The nanobody covers a partly hydrophobic helix on a STAS-like domain-containing protein from Morganellaceae, along with nearby loops and the serine-bearing tip of another helix. All structures and effects here are computed, and none rests on a binding measurement.

Target: MDYVIKLADFTKTPMGRFISDSKSNSGEAFREEVIIPALNANNSIIINLDDVKFAIGSSFLEESIGGLIRLKGFTEEDIRKRIKIESSNEIYKLLIDKYIKIAEGIRVNKKGSE

Starting nanobody: QVQLQESGGGLVQPGGSLTLSCAASGYTGGIPIMGWFRQAPGKENEGVAAISPDGSKTTYADSVKGRFTISRDNAKDTVYLRMNSLKPEDTAIYYCASVEESFARNRNIFYWGQGTQVTVSS

In silico complex, binder last:
């Protein structure tokens, strides 16, 4: 019973990081307006990355997925259980894996410094 | 400049095996994530496999899981694709690719090799 988000339905040009850079093309907007509402309504979701016009920006990927861990209270375990990435480009799966690991490291280090 | 050169393609019978190689050069930063893609006649380019810089993480398209293995030898700057149990459906031009992350430009920049032909036929 997986709810599917298509990145291409949100934007064809996923190249911004913050809403202040581009409301309609930013990873922040995708996280806040699409991903989080979908996670609130579903136990698990699929995010399909296909059919965008240009290569997906590095800051877009990090802010949209990594930002869930850094800013929105999710853990790496939460993300891996609740979000599946679909893409015809296998490299994006490894990029996202990398960003999840980095964000989790930041989250854990912050707790250790408190 | 980043340069990628594939080799090892050829003609093979169904059920056969091949190993593709991708020699990489021109990186000025860290070792990149790399992958293999393929394009069959009249079809879109599709991802086959990808491998992390240290080789510890791999991912595969569902159509090749259990049959193909991606690996890398960073001392030789080379990525491999071992293809076993080849099927006619695996016939395609196989391309090596790497990605350069540019947070300053907010882009992922992809570099592609020229491709190597794999033909699986009786």
């Amino acid at each position: 019973m997986d709810y599917v988000i298509k990145l291409a339905d949100f934007t064809k040009t996923p190249m911004g990081r913050f809403i202040s850079d581009s409301k309609s093309n930013s990873g922040e907007a995708f996280r806040e307006e699409v991903i989080i509402p979908a996670l609130n309504a579903n136990n698990s979701i699929i995010i399909n990355l296909d059919d965008v016009k240009f290569a997906i920006g590095s800051s877009f990927l990090e802010e949209s997925i990594g930002g869930l861990i850094r800013l929105k209270g999710f853990t790496e375990e939460d993300i891996r259980k609740r979000i599946k990435i679909e893409s015809s480009n296998e490299i994006y799966k490894l990029l996202i894996d990398k960003y999840i690991k980095i964000a989790e490291g930041i989250r854990v280090n912050k707790k250790g410094s408190e | 400049q980043v340069q990628l050169q594939e080799s090892g393609g050829g003609l093979v019978q169904p059920g056969g095996s091949l190993t593709l190689s991708c020699a990489a050069s021109g990186y000025t930063g860290g070792i990149p994530i790399m992958g293999w893609f393929r394009q069959a006649p009249g079809k879109e380019n599709e991802g086959v496999a990808a491998i992390s810089p240290d080789g510890s993480k791999t991912t595969y398209a569902d159509s090749v899981k259990g049959r193909f293995t991606i690996s890398r030898d960073n001392a030789k700057d080379t990525v491999y694709l071992r293809m076993n149990s080849l099927k006619p459906e695996d016939t395609a031009i196989y391309y090596c690719a790497s990605v350069e992350e540019s947070f300053a430009r907010n882009r992922n920049i992809f570099y592609w090799g020229q491709g190597t032909q794999v033909t699986v036929s009786s």

Numbering runs sequentially along each chain, not by an antibody scheme. Mutations are always in the binder, and the parent sequence is the best design so far.

## Mutant 1: I33H+K57Y

In CDR1, I33 packs against target I91, L94 and L95, while K57 in CDR2 grazes target L94 and D97. This mutant is predicted to bind far more weakly than the parent sequence. It has no reliable pose. Polar histidine may suit the hydrophobic patch poorly, though tyrosine could share the blame.

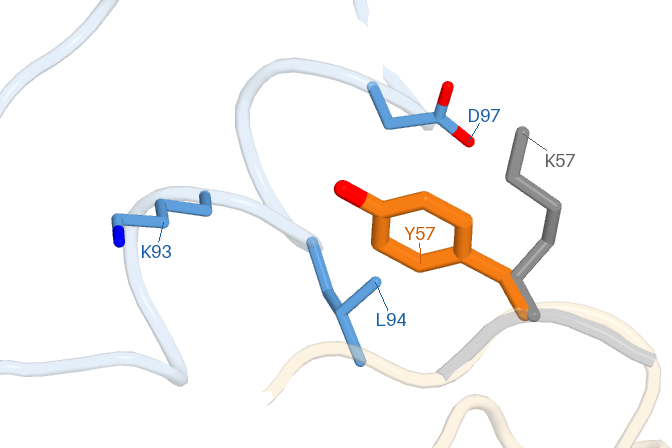
K57Y overlaid on the parent pose near target K93, L94 and D97, with the old side chain gray, the new one orange and target residues blue. Dashes in these pictures mark polar contacts in a single prediction; a bond that most other predictions lack is treated as absent in the text.

## Mutant 2: A50M+V99I+N106Y

A50 (CDR2) sits against target E90, I91 and L94. In CDR3, V99 touches target I91 and L95, and N106 hydrogen bonds to the target backbone at M15 and S59. With these mutations, the model falls far short of the parent sequence. No convincing complex forms, perhaps because three larger side chains crowd the interface.

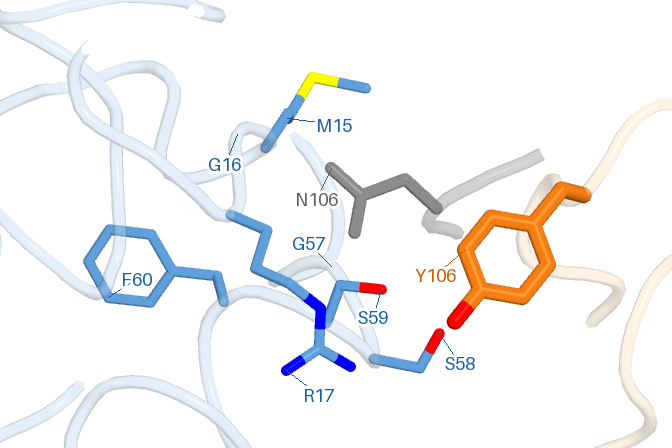
N106Y overlaid on the parent pose near target M15, S58 and S59.

## Mutant 3: M34R+G35S+I51L

M34 and G35 (CDR1) only brush target I91, and I51 (CDR2) brushes target L94. The combination is predicted to impair binding severely. The pose becomes uncertain, which such light contacts don't explain. Positions 34 and 51 usually face a nanobody's core, so disturbed folding is one possibility.

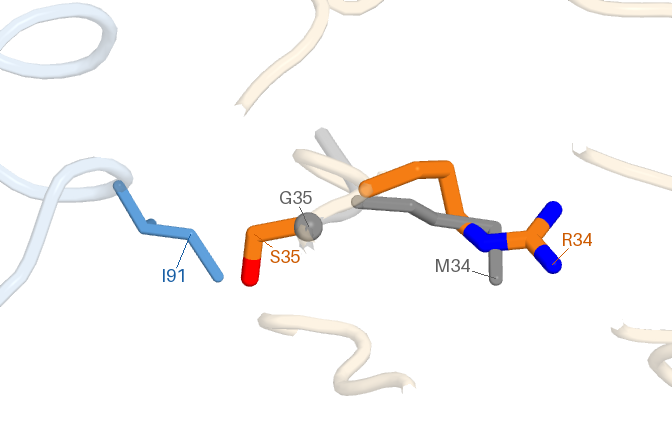
M34R and G35S overlaid on the parent pose beside target I91.

## Mutant 4: A50L+S52R+F110S

A50 contacts target E90, I91 and L94, and nearby S52 skims target L94. F110 (CDR3) nestles among target A55, N89, I91 and Y92. This is a much weaker predicted binder, with no dependable pose. Losing the aromatic ring and adding bulk in CDR2 are both plausible causes.

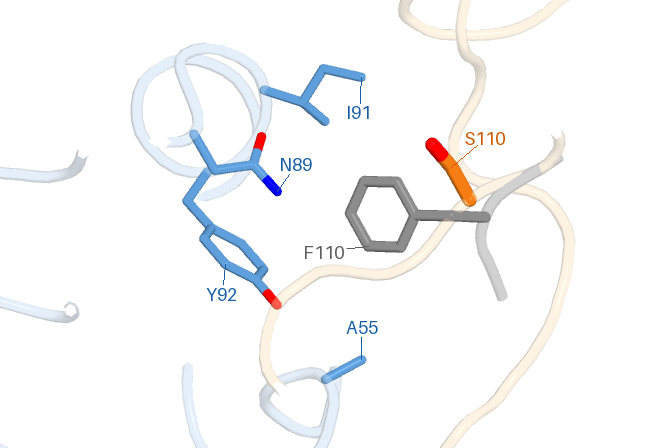
F110S overlaid on the parent pose among target A55, N89, I91 and Y92.

## Mutant 5: T59M+E101R+R107L

T59 (CDR2) hydrogen bonds to target E90. In CDR3, E101 pairs with target K98 and hydrogen bonds to target Y99, while R107 leans on target M15. The mutant is expected to underperform the parent sequence badly. Its placement is unresolved. Methionine lacks threonine's hydroxyl and arginine would repel target K98, so either could contribute.

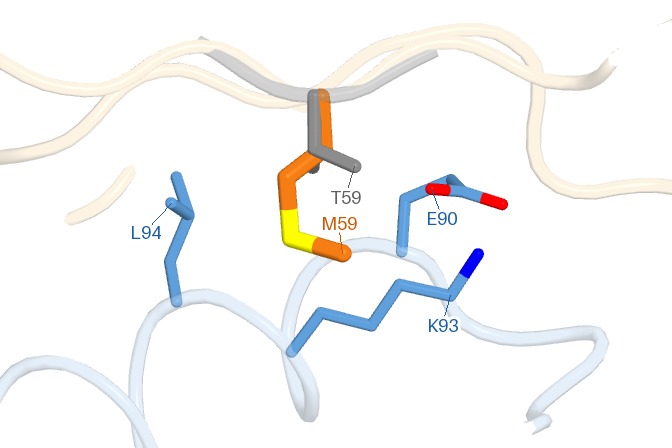
T59M overlaid on the parent pose near target E90, K93 and L94.

## Mutant 6: N106H+R107E

N106 bonds to the target backbone at M15 and S59, and R107 rests on target M15. Modeled together, these mutations enhance binding, and the mutant becomes the parent sequence.

H106 hydrogen bonds to target S59, E107 makes a backbone hydrogen bond with target S58, and binder F103 now reaches target E62. CDR3 may fit the helix tip better, though neither mutation can be credited alone.

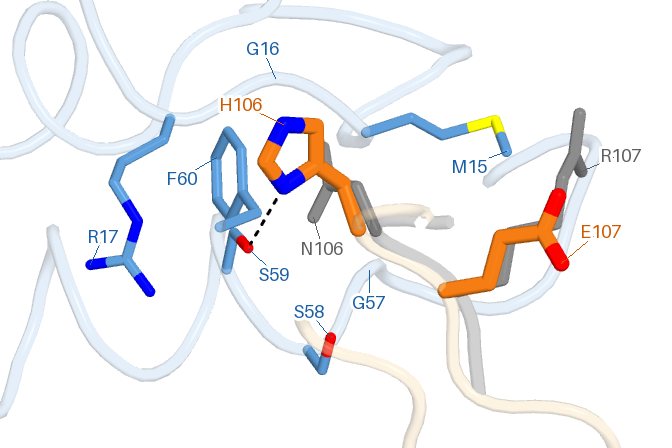
N106H and R107E near target M15, S58 and S59.

## Mutant 7: K57R+F103L

In the parent sequence, K57 forms a salt bridge with target D97 near target K101. F103 (CDR3) covers target S58, S59, E62 and Y99. The mutant is the weaker binder in the prediction.

R57 keeps the bridge but also approaches positively charged target R80. L103 gains a backbone bond to target S58 and stops packing on S59. Leucine may fill this site less well than a ring.

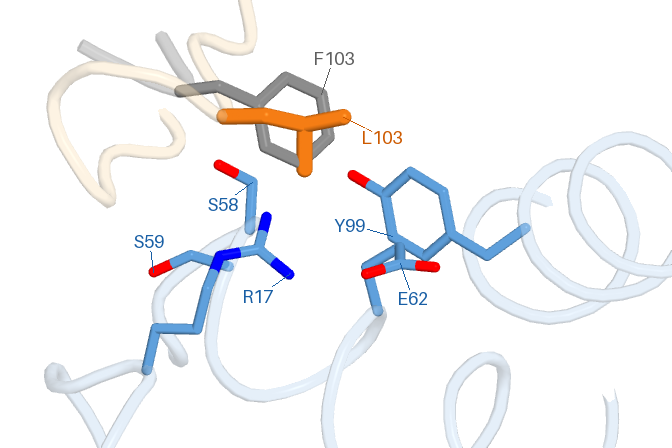
F103L near target S58, S59, E62 and Y99.

## Mutant 8: A97L+F103V

A97 (CDR3) just reaches target I91, while F103 lies across target S58, S59, E62 and Y99. With both replaced, predicted binding drops below that of the parent sequence.

L97 packs on target N89 and I91, but binder F37 loses those same contacts, and binder V99 leaves target L95. V103 hardly reaches the target serines. Leucine seems to displace existing packing, while valine looks too short.

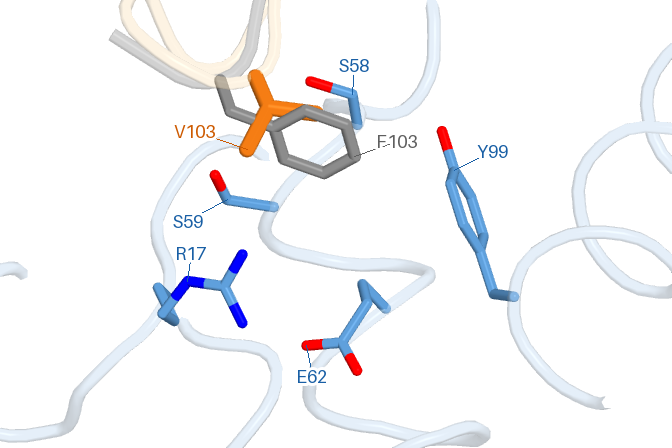
F103V near target S58, S59, E62 and Y99.

## Mutant 9: H106E+E107Q

H106 hydrogen bonds to target S59, and E107 has a backbone bond with target S58. Changing the pair impairs modeled binding.

Both bonds disappear, as does binder F103's contact with target E62. Q107 touches target M15, and E106 lies against target G16 and S59, near D21. Repulsion from that aspartate may add to the cost.

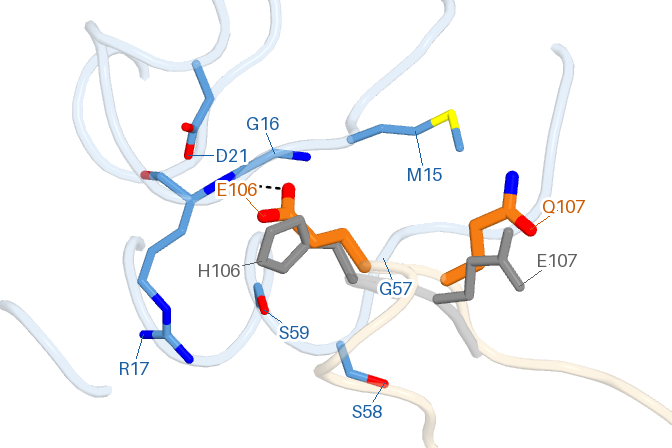
H106E and E107Q near target M15, D21, S58 and S59.

## Mutant 10: G35R+H106Q+N108V

G35 lies lightly against target I91, H106 bonds to target S59, and N108 (CDR3) bonds to the backbone of target I56. The result is predicted to be a far weaker binder, without a trustworthy pose. Arginine may not fit where glycine sits, and valine's side chain cannot hydrogen bond.

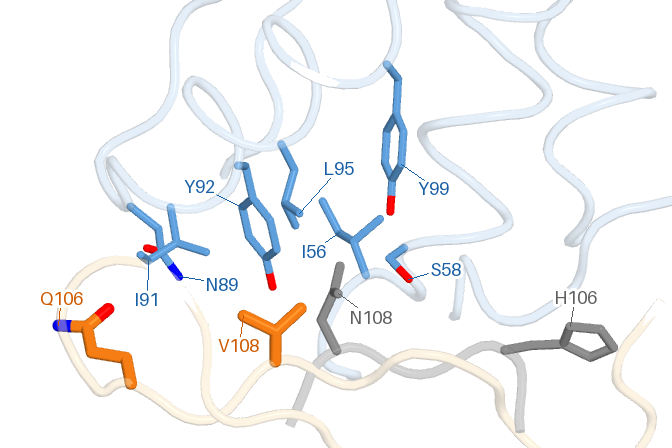
N108V and H106Q overlaid on the parent pose, with target I56, S58 and Y92.

## Mutant 11: G29Q+K57R+H106N

G29 (CDR1) has no lasting target contact, K57 pairs with target D97, and H106 bonds to target S59. The mutant is expected to trail the parent sequence.

Q29 stays out of contact, and R57 keeps the bridge while nearing target R80. The restored N106 bonds to the target backbone at M15, S58, S59 and F60. Those added bonds leave the decline without a clear explanation.

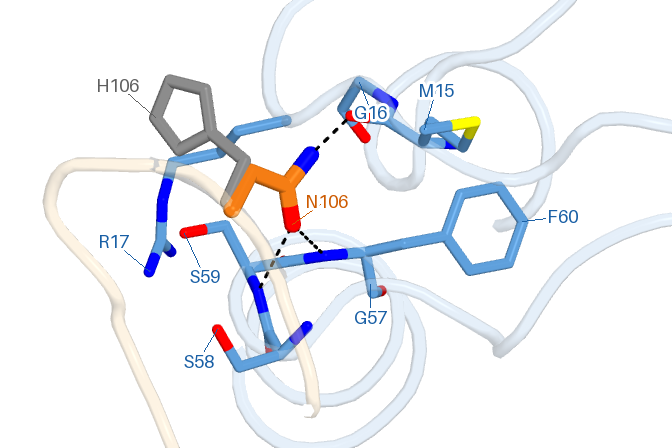
H106N near target M15, S58, S59 and F60.

## Mutant 12: P53E+K57R

P53 (CDR2) makes no steady contact, and K57 bridges to target D97. This pair enhances predicted binding, and both mutations are carried forward.

E53 forms a new salt bridge with target K98. R57 holds target D97 and packs on K101, despite the like charges of target K101 and R80. The new bridge is a plausible reason, since K57R also appears in two weaker mutants, but P53E is not tried alone.

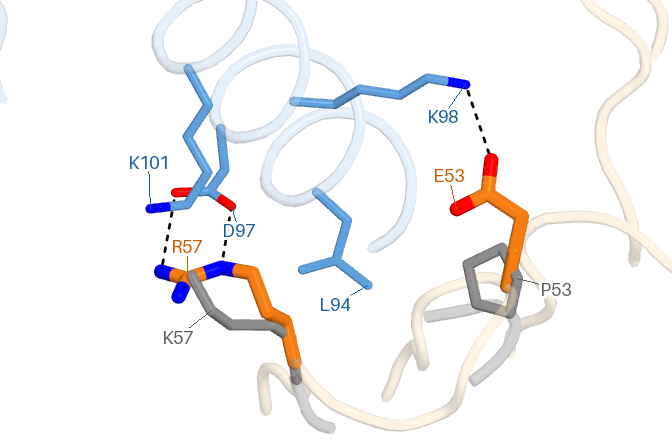
P53E and K57R near target D97, K98 and K101.

## Mutant 13: S102D+R105G

In CDR3, S102 has a backbone hydrogen bond with target S58, and R105 makes no stable contact. The mutant is predicted to bind about as well as the parent sequence, which stays in place. D102 keeps the bond and G105 remains clear of the target, suggesting that neither original side chain is essential.

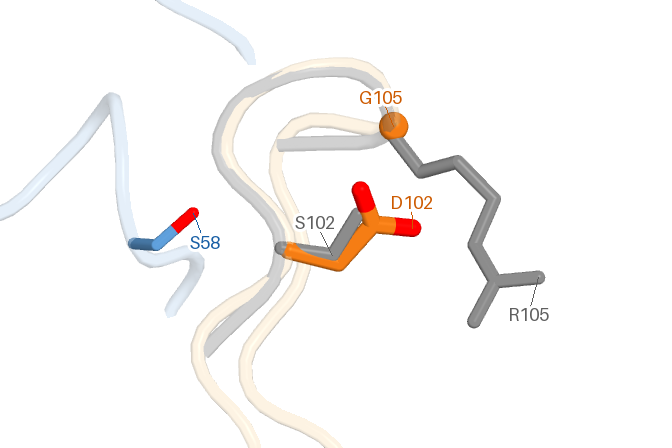
S102D and R105G beside target S58.

## Mutant 14: H106T+N108S

H106 bonds to target S59, while N108 bonds to the backbone of target I56 and packs on S58. With these replaced, the model underperforms the parent sequence.

S108 bonds to the target backbone at I56 and S58, but T106 only skims target M15 and G57. Binder E107 trades its bond to target S58 for contact with M15, and binder F103 loses target S59 and E62. The shorter side chains may let the loop shift.

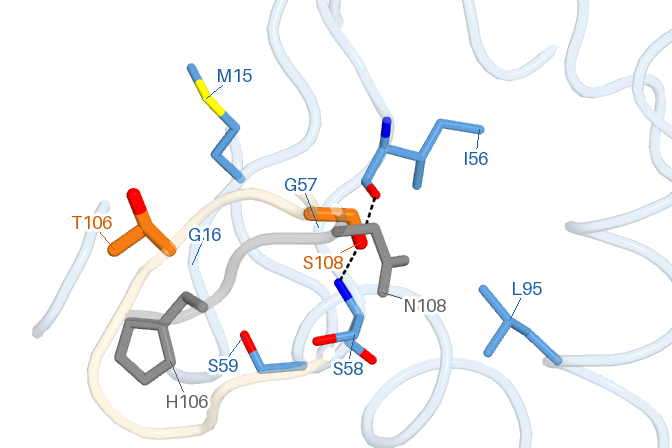
H106T and N108S near target M15, I56, S58 and S59.

## Mutant 15: S102D+R105G+I109K

S102 has its backbone bond with target S58, whereas R105 and I109, also in CDR3, have no steady contacts. The trio improves predicted binding and becomes the parent sequence.

D102 bonds backbone to backbone with target S58 and S59, and G105 brushes target M15, G16 and S59. Binder E101 gains target S58, and binder E107 gains target M15 and F54. Binder H106 loses its bond to target S59, and binder F103 stops packing on target S59 and E62.

Only I109K separates this from mutant 13, so it makes the difference in this background. K109 itself has no steady target contact, so it may act by reshaping CDR3.

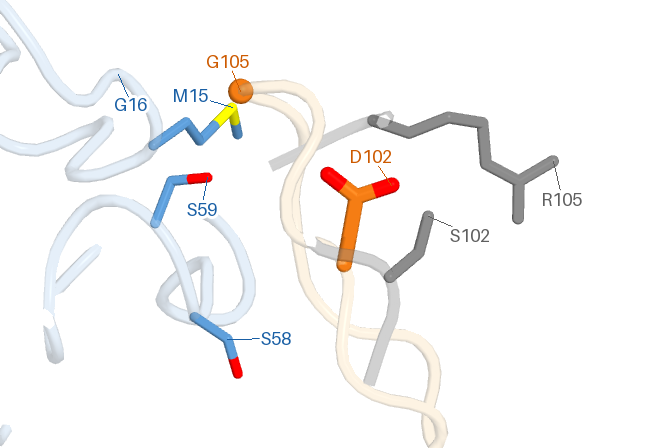
S102D and R105G near target M15, G16, S58 and S59.

## Mutant 16: I33L+R57V

I33 packs on target I91, L94 and L95, and R57 bridges to target D97. This mutant is a far weaker binder in the model.

L33 loses target I91, and V57 touches only target L94. Binder V99 and N108 also lose packing on target L95 and I56, respectively. The missing salt bridge and leucine's different branching could both matter.

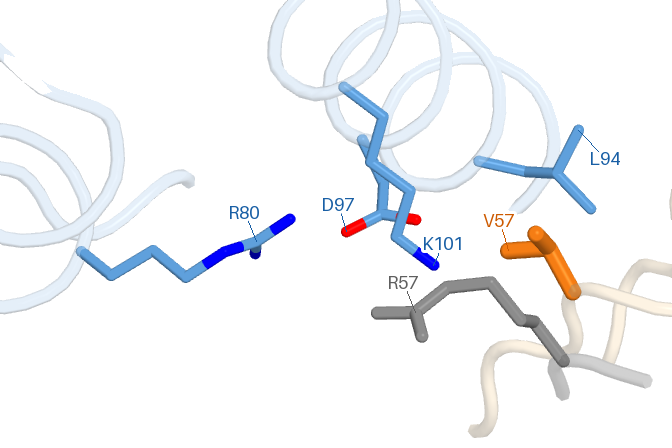
R57V near target R80, L94, D97 and K101.

## What the predictions favor

The best design overall is mutant 15, carrying P53E+K57R+S102D+R105G+N106H+R107E+I109K. It has a confidently modeled interface and is predicted to bind far better than the start.

Final nanobody: QVQLQESGGGLVQPGGSLTLSCAASGYTGGIPIMGWFRQAPGKENEGVAAISEDGSRTTYADSVKGRFTISRDNAKDTVYLRMNSLKPEDTAIYYCASVEEDFAGHENKFYWGQGTQVTVSS

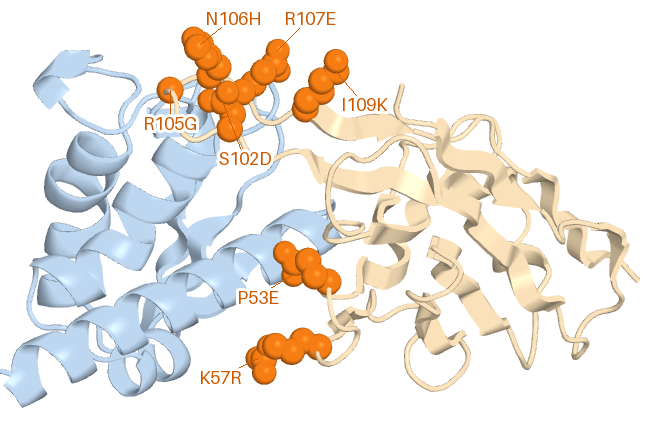
The final complex, with the target pale blue, the binder pale orange and side chains that differ from the start as orange spheres.

The predictions favor close-fitting hydrophobic side chains around target I91, L94 and L95: binder I33, F37, A50, V99 and F110. Beside that patch, they favor acidic binder residues at 53 and 101 facing target K98, a basic residue at 57 facing target D97, and T59's hydroxyl for target E90.

At target A55 through S59, the preferred CDR3 makes hydrogen bonds, many involving backbone, through D102, E107 and N108, and keeps aromatic F103 against target S58 and Y99. Binder H106 is retained throughout the later gains, although its own hydrogen bond is not.

The changes to avoid are added bulk at binder 35, 50 or 97, smaller side chains at 103 or 110, replacement of I33, and loss of the salt bridges. Each occurs only alongside other mutations, so these cautions are inferences.